# Mutating a nanobody against a Dabb family protein

The target is a Dabb family protein from Candidatus Manganitrophaceae bacterium.

Target sequence: MLKHIVIWQLKEAVEDRSYSENAHVLRETLESLVGKIPGLLKIEVGFDENAKDPDVVLYSELESWEALSVYKEHPDHQAVIPLVKTLCTARRVVDYEV

Starting nanobody, numbered sequentially along the chain: QVQLQESGGGLVQAGGSLRLSCAASGRTSIVLVIGWFRQAPGKEREFVATVRLKSGDAVYADFVKGRFTLSRDNAKNMVYLQMNSLKPEDTAVYYCGARLLRELTDNEAQYIYWGQGTQVTVSS

Predicted starting complex, target first:
Amino acid sequence: MLKHIVIWQLKEAVEDRSYSENAHVLRETLESLVGKIPGLLKIEVGFDENAKDPDVVLYSELESWEALSVYKEHPDHQAVIPLVKTLCTARRVVDYEV
Amino acid sequence: QVQLQESGGGLVQAGGSLRLSCAASGRTSIVLVIGWFRQAPGKEREFVATVRLKSGDAVYADFVKGRFTLSRDNAKNMVYLQMNSLKPEDTAVYYCGARLLRELTDNEAQYIYWGQGTQVTVSS
């Protein structure tokens, strides 16, 4: 099982939405990928709902390193990349096997 | 979540008209653009038209040639595709898709939520 973890900072007031609104847009969009991409076992998008300008974490579980490659190239994942790039900056990624 | 439901499809003779509806429900406040695509049997899904919900700005595929018109009723979370002067080649399943960014695009991959489609059949 592979853990794929991403952290972003949100940009201020993108698309005339608040930090909180854009964090919820990211959660809803990214969590919708579960069941659409082979080998993607879990996605959870977290942020501190009490913070004004929270960082956003994606926690995901994939079957394998091969499943991670399939995930990265999958059309449904590719479709959300422009949204993430528009709303977010300062991307950091950690991948590890357990 | 955002749900989309198309309606208004049916059988019509060439030269006739139909009005398709795309009803959005759920967290509709995050939807900024609604687009229409169509797919005939054995063909890829192709762009028809797209509209920015706030401004009403719209882009149409070249084959539309003024025959189709988008409109919206934001209070009801509805987008309409008025299709006039229909031709047999307009026969397809028509889908609406939702985009969470304001940019208008003909790229179906940029639409995240989709309805299940409505069949339009144009007979000779």

Every structure and every effect on binding described here is computed, and none has been measured.

## Trial 1

Problem: The binder's L32, in CDR1, rests against the target's E15. True or false: L to S at position 32 weakens predicted binding.

Solution: False; it is roughly equal, and the starting design stays. Serine only grazes the target's E15 and R17, so leucine's greasy contact seems dispensable.

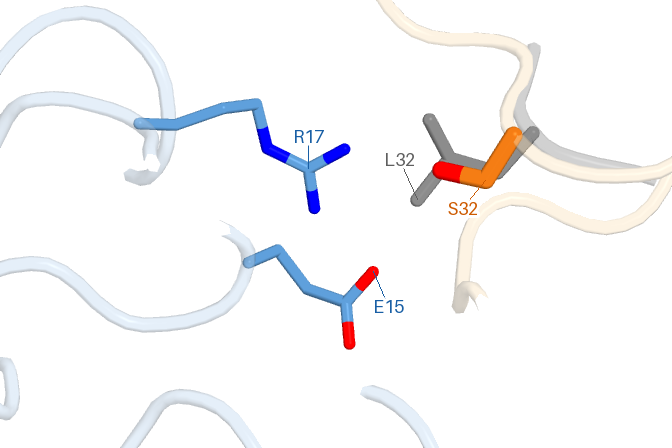
L to S at position 32 beside target E15 and R17, with the old side chain gray, the new one orange and target residues blue. The close-ups each come from a single predicted structure, whose polar contacts are dashed; the description keeps to bonds found in a majority of the models.

## Trial 2

Problem: The binder's L101, in CDR3, lies against the target's E15, L83 and T86. Is L to S at position 101 likely to gain or lose affinity?

Solution: It is predicted to lose affinity and is dropped. No reliable binding arrangement emerges. Small, polar serine probably cannot replace leucine's hydrophobic contact with L83.

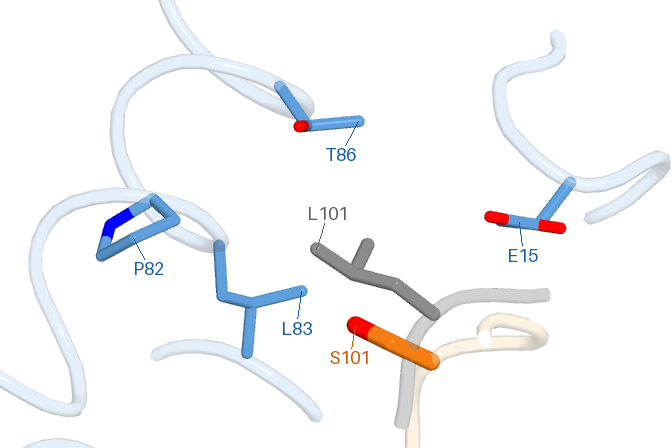
L to S at position 101, with target E15, P82, L83 and T86.

## Trial 3

Problem: The binder's K54, in CDR2, has no consistent contact with the target. Is K to Y at position 54 likely to hurt the interaction?

Solution: Yes, it is predicted to hurt, so lysine stays. The variant cannot be placed with confidence, and the contacts do not explain why. Losing a positive charge near an acidic target surface is one possibility.

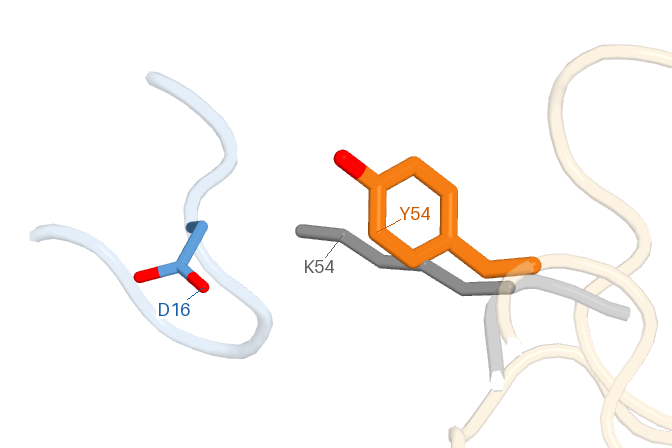
K to Y at position 54, with target D16.

## Trial 4

Problem: The binder's I30, in CDR1, touches the target's V25 and hydrogen-bonds through its backbone to the target's R17. Is complex formation favored or disfavored by I to E at position 30?

Solution: Disfavored in the prediction, so isoleucine stays. The variant's position on the target is uncertain. A charged glutamate is probably a poor partner for hydrophobic V25.

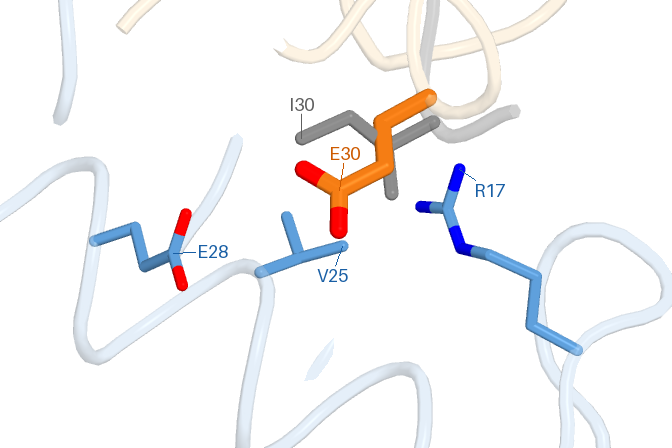
I to E at position 30, with target R17, V25 and E28.

## Trial 5

Problem: The binder's Q110, in CDR3, only brushes the target's A79 and P82. How would binding shift with Q to G at position 110?

Solution: It is predicted not to shift, and glutamine stays. Glycine makes no lasting contact, which suggests that the light touch contributes little at this stage.

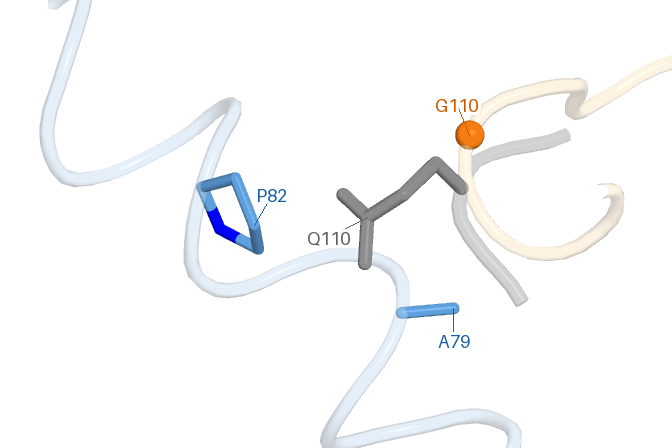
Q to G at position 110, with target A79 and P82.

## Trial 6

Problem: The same binder residue, at the fringe of the target's A79 and P82, now takes a methyl side chain. True or false: Q to A at position 110 weakens predicted binding.

Solution: False; it is again about equal, and the starting design stays. Alanine also lacks a consistent contact. Its stiffer backbone, compared with glycine's, seems to make no difference.

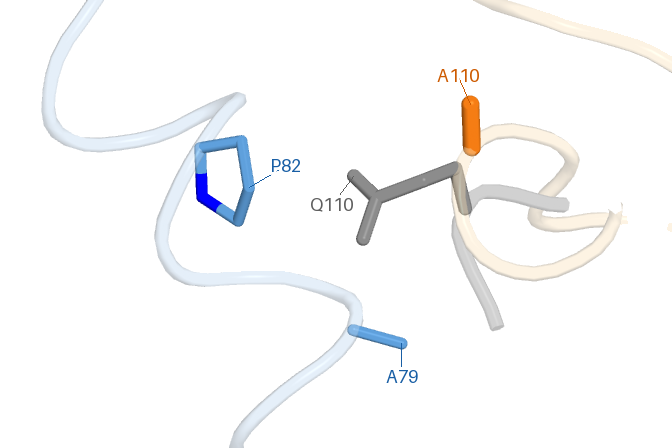
Q to A at position 110, with target A79 and P82.

## Trial 7

Problem: The binder's L101 still meets the target's E15, L83 and T86. Assess whether L to H at position 101 is likely to gain or lose affinity.

Solution: A loss is predicted, so leucine stays. The complex cannot be modelled reliably. Histidine restores the bulk that serine lacks, but its flat, polar ring probably suits L83 poorly.

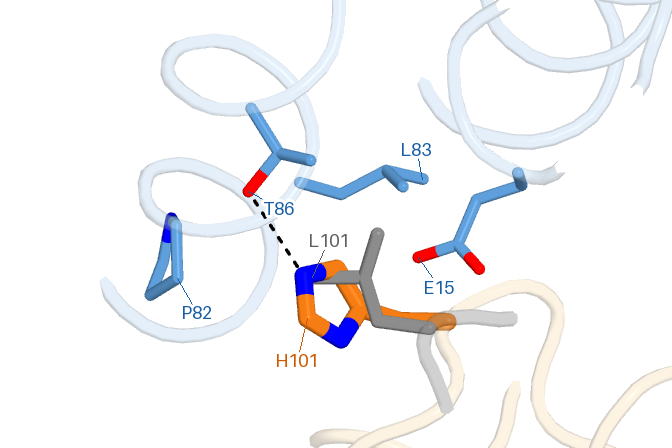
L to H at position 101, with target E15, P82, L83 and T86.

## Trial 8

Problem: The binder's R27, in CDR1, leans on H24 and E28 in a target helix. Is R to T at position 27 likely to hurt the interaction?

Solution: No, the predicted interaction stays about the same, and the mutation is not kept. Threonine touches E28 and hydrogen-bonds to it, perhaps offsetting the lost contact with H24. A positive charge seems unnecessary here.

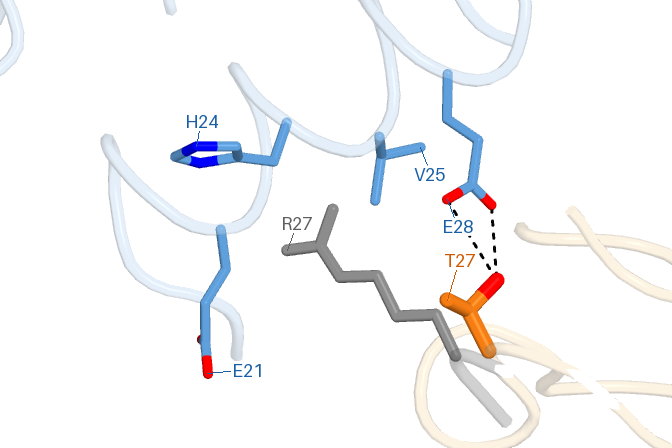
R to T at position 27, with target E21, H24, V25 and E28.

## Trial 9

Problem: The binder's Y113, at the end of CDR3, skims the target's E28 and T29. Is complex formation favored or disfavored by Y to S at position 113?

Solution: Favored in the prediction, making this the best design so far. Serine itself hardly reaches E28, but hydrogen bonds appear elsewhere: from the binder's V2 backbone to target E28, from binder R27 to target H24, and from binder Q110 to the backbone of target A79. The binder's I112 loses its contact with target T29. Removing the large ring may let the nanobody settle more closely.

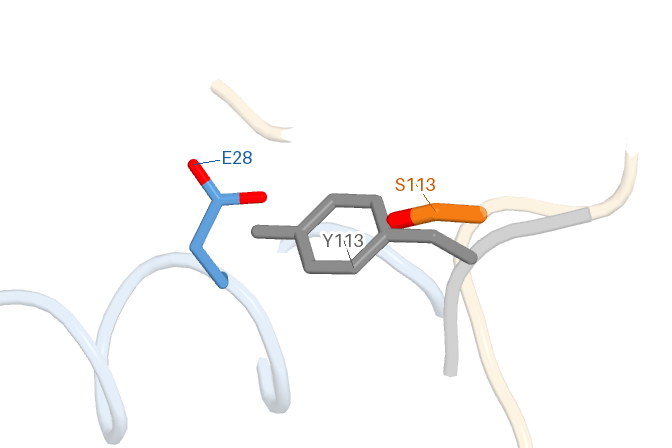
Y to S at position 113 near target E28, with the old binder superimposed on the new pose.

## Trial 10

Problem: In the design carrying S113, the binder's L101 contacts the target's E15 and L83. How would binding shift with L to W at position 101?

Solution: It is predicted to weaken greatly, and the mutation is dropped. No dependable complex is found. Tryptophan is hydrophobic, but its double ring is probably too large for this space.

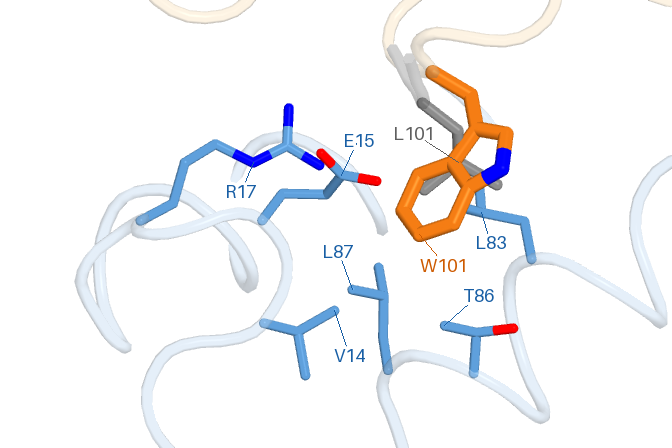
L to W at position 101, with target V14, E15, R17, L83, T86 and L87.

## Trial 11

Problem: The binder's R27 now rests on the target's H24 and hydrogen-bonds to it. True or false: with R to L at position 27, predicted binding is less tight than in the best design so far.

Solution: False; it is roughly equal, and arginine stays. Leucine keeps the contact with H24 without the hydrogen bond, so covering the histidine may be enough.

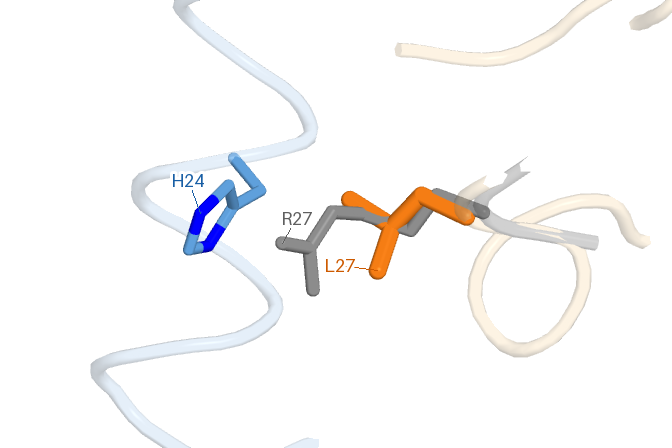
R to L at position 27, with target H24.

## Trial 12

Problem: The binder's L32 still sits against the target's E15. Is L to E at position 32 likely to gain or lose affinity?

Solution: A large loss is predicted, so leucine stays. The variant has no trustworthy placement. Since serine is tolerated, the likely cause is repulsion between the new glutamate and E15, more than the missing leucine.

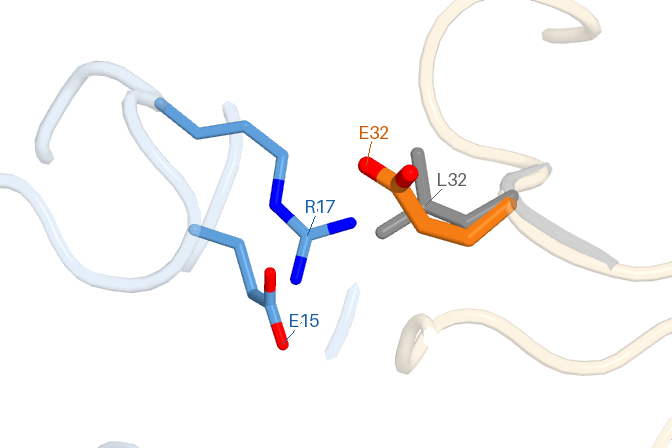
L to E at position 32 near target E15 and R17, with the variant superimposed on the earlier design's pose.

## Trial 13

Problem: The binder's R27 retains its contact and hydrogen bond with the target's H24. Is R to Y at position 27 likely to hurt the interaction?

Solution: No, it is predicted to help, and Y27 joins S113 in the best design so far. Tyrosine lies against H24 without the hydrogen bond. Leucine does that too with no gain, so the aromatic ring may be a better match for the flat histidine.

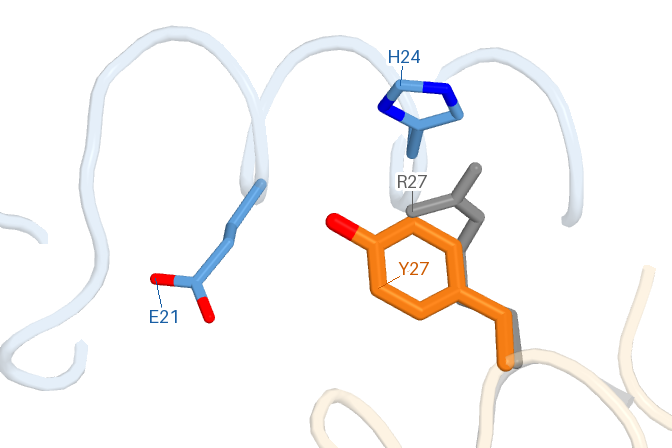
R to Y at position 27, with target E21 and H24.

## Trial 14

Problem: The binder's I30 now touches the target's E21, H24 and V25, with its backbone hydrogen-bonded to the target's R17. Is complex formation favored or disfavored by I to Y at position 30?

Solution: Strongly disfavored in the prediction, so isoleucine stays. Tyrosine keeps the backbone bond and touches R17, E21 and V25, but the nanobody shifts. The binder's Y27, L100 and L101 gain contacts with target E28, L83 and T86, respectively. Meanwhile binder V2 and Q110 lose their hydrogen bonds, and binder I112 leaves target E28. The bulky ring probably levers the binder out of a better arrangement.

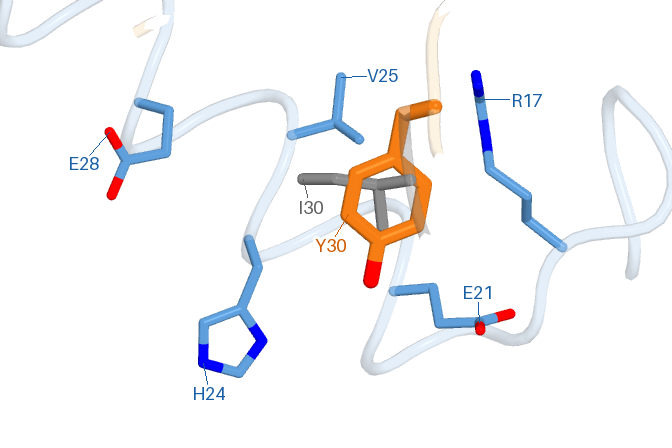
I to Y at position 30, with target R17, E21, H24, V25 and E28.

## Trial 15

Problem: The binder's A109, in CDR3, only just reaches D76 and A79 in a target helix. How would binding shift with A to L at position 109?

Solution: It is predicted to strengthen, and L109 joins Y27 and S113 in the best design so far. Leucine settles against the target's P75 and A79. Its longer side chain probably buries nonpolar surface that alanine leaves exposed.

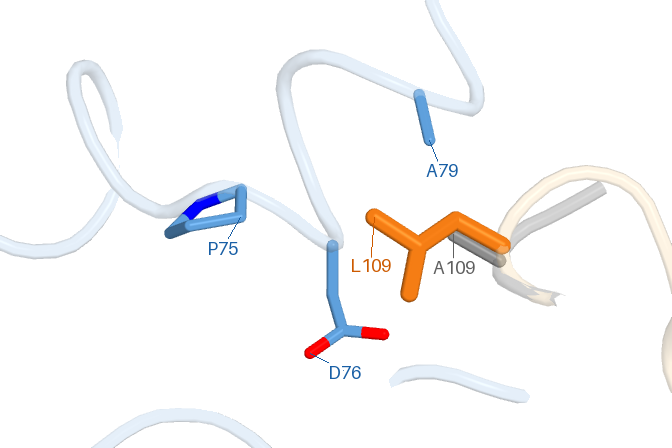
A to L at position 109, with target P75, D76 and A79.

## Trial 16

Problem: The binder's Y27 lies against the target's H24. True or false: Y to D at position 27 makes predicted binding less tight.

Solution: True, by a wide margin, so tyrosine stays. Aspartate gives up the H24 contact and puts a negative charge near the target's E28. Threonine is tolerated without that contact, which points to repulsion as the main cause.

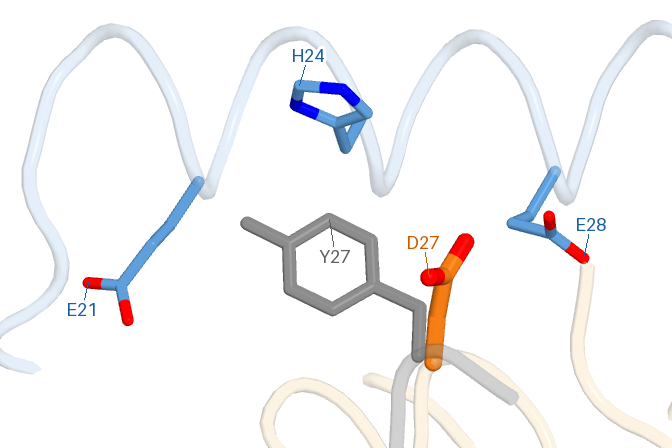
Y to D at position 27, with target E21, H24 and E28.

## Trial 17

Problem: The binder's L100, in CDR3, contacts the target's V25 and makes a backbone hydrogen bond to the target's R17. Assess whether L to I at position 100 is likely to gain or lose affinity.

Solution: It is predicted to lose a great deal, so leucine stays. The binding arrangement becomes uncertain. Isoleucine is the same size but branches next to the backbone, which may spoil the fit or disturb the bond to R17.

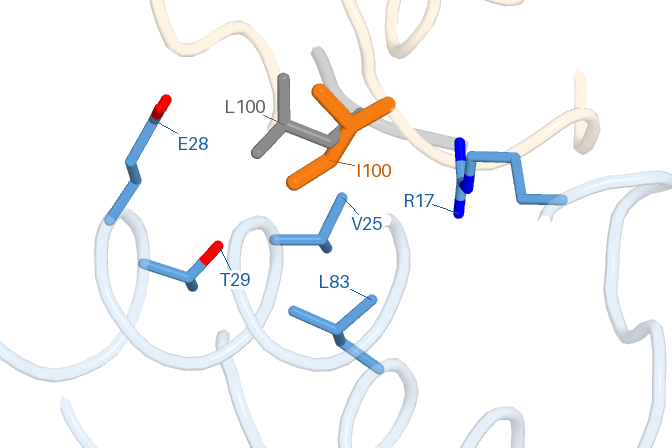
L to I at position 100, with target R17, V25, E28, T29 and L83.

## Trial 18

Problem: The binder's L101 continues to touch the target's E15 and L83. Is L to V at position 101 likely to hurt the interaction?

Solution: Yes, it is predicted to hurt badly and is dropped. Valine still meets both residues, but the binder's L109 loses contact with target A79. The contacts only partly explain so large a loss. With serine, histidine and tryptophan also faring worse, the site seems to need leucine's particular length and shape.

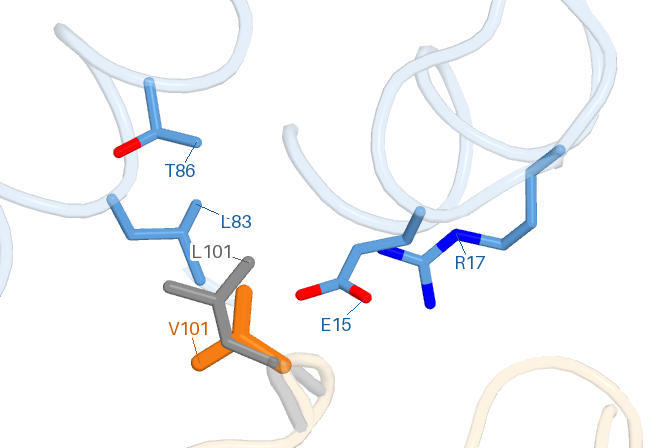
L to V at position 101, with target E15, R17, L83 and T86.

## What this target wants from a binder

The best design overall comes from trial 15 and carries R to Y at position 27, A to L at position 109 and Y to S at position 113. Its predicted binding is far better than the starting design's, and its interface is modelled with confidence.

Final sequence: QVQLQESGGGLVQAGGSLRLSCAASGYTSIVLVIGWFRQAPGKEREFVATVRLKSGDAVYADFVKGRFTLSRDNAKNMVYLQMNSLKPEDTAVYYCGARLLRELTDNELQYISWGQGTQVTVSS

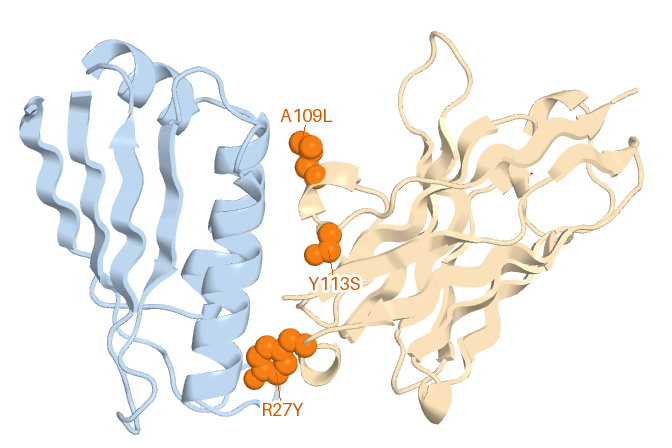
The final complex, with the target pale blue, the binder pale orange and the side chains that differ from the start as orange spheres.

The predictions favor a closely fitted hydrophobic center, with binder I30 and L100 on target V25, and binder L101 on target E15 and L83. Every replacement tried at these positions does worse, even the conservative ones.

Around that center they favor an aromatic ring at binder position 27 against target H24, a larger nonpolar side chain at 109 against target P75 and A79, and a small serine at 113. Lysine is preferred to tyrosine at 54, for reasons that remain unclear.

Polar contacts complete the modelled interface. The backbones of binder I30 and L100 bond to target R17, and those of binder Q1 and V2 to target E28. Binder R102 forms a salt bridge with target E15. Binder Q110 bonds to the backbone of target A79, although it is replaceable in the starting design, before that bond appears.

The predictions argue against acidic side chains at binder positions 27, 30 and 32, near the target's glutamates, against large rings at 30 and 101, and against swapping either central leucine for a residue that branches next to the backbone.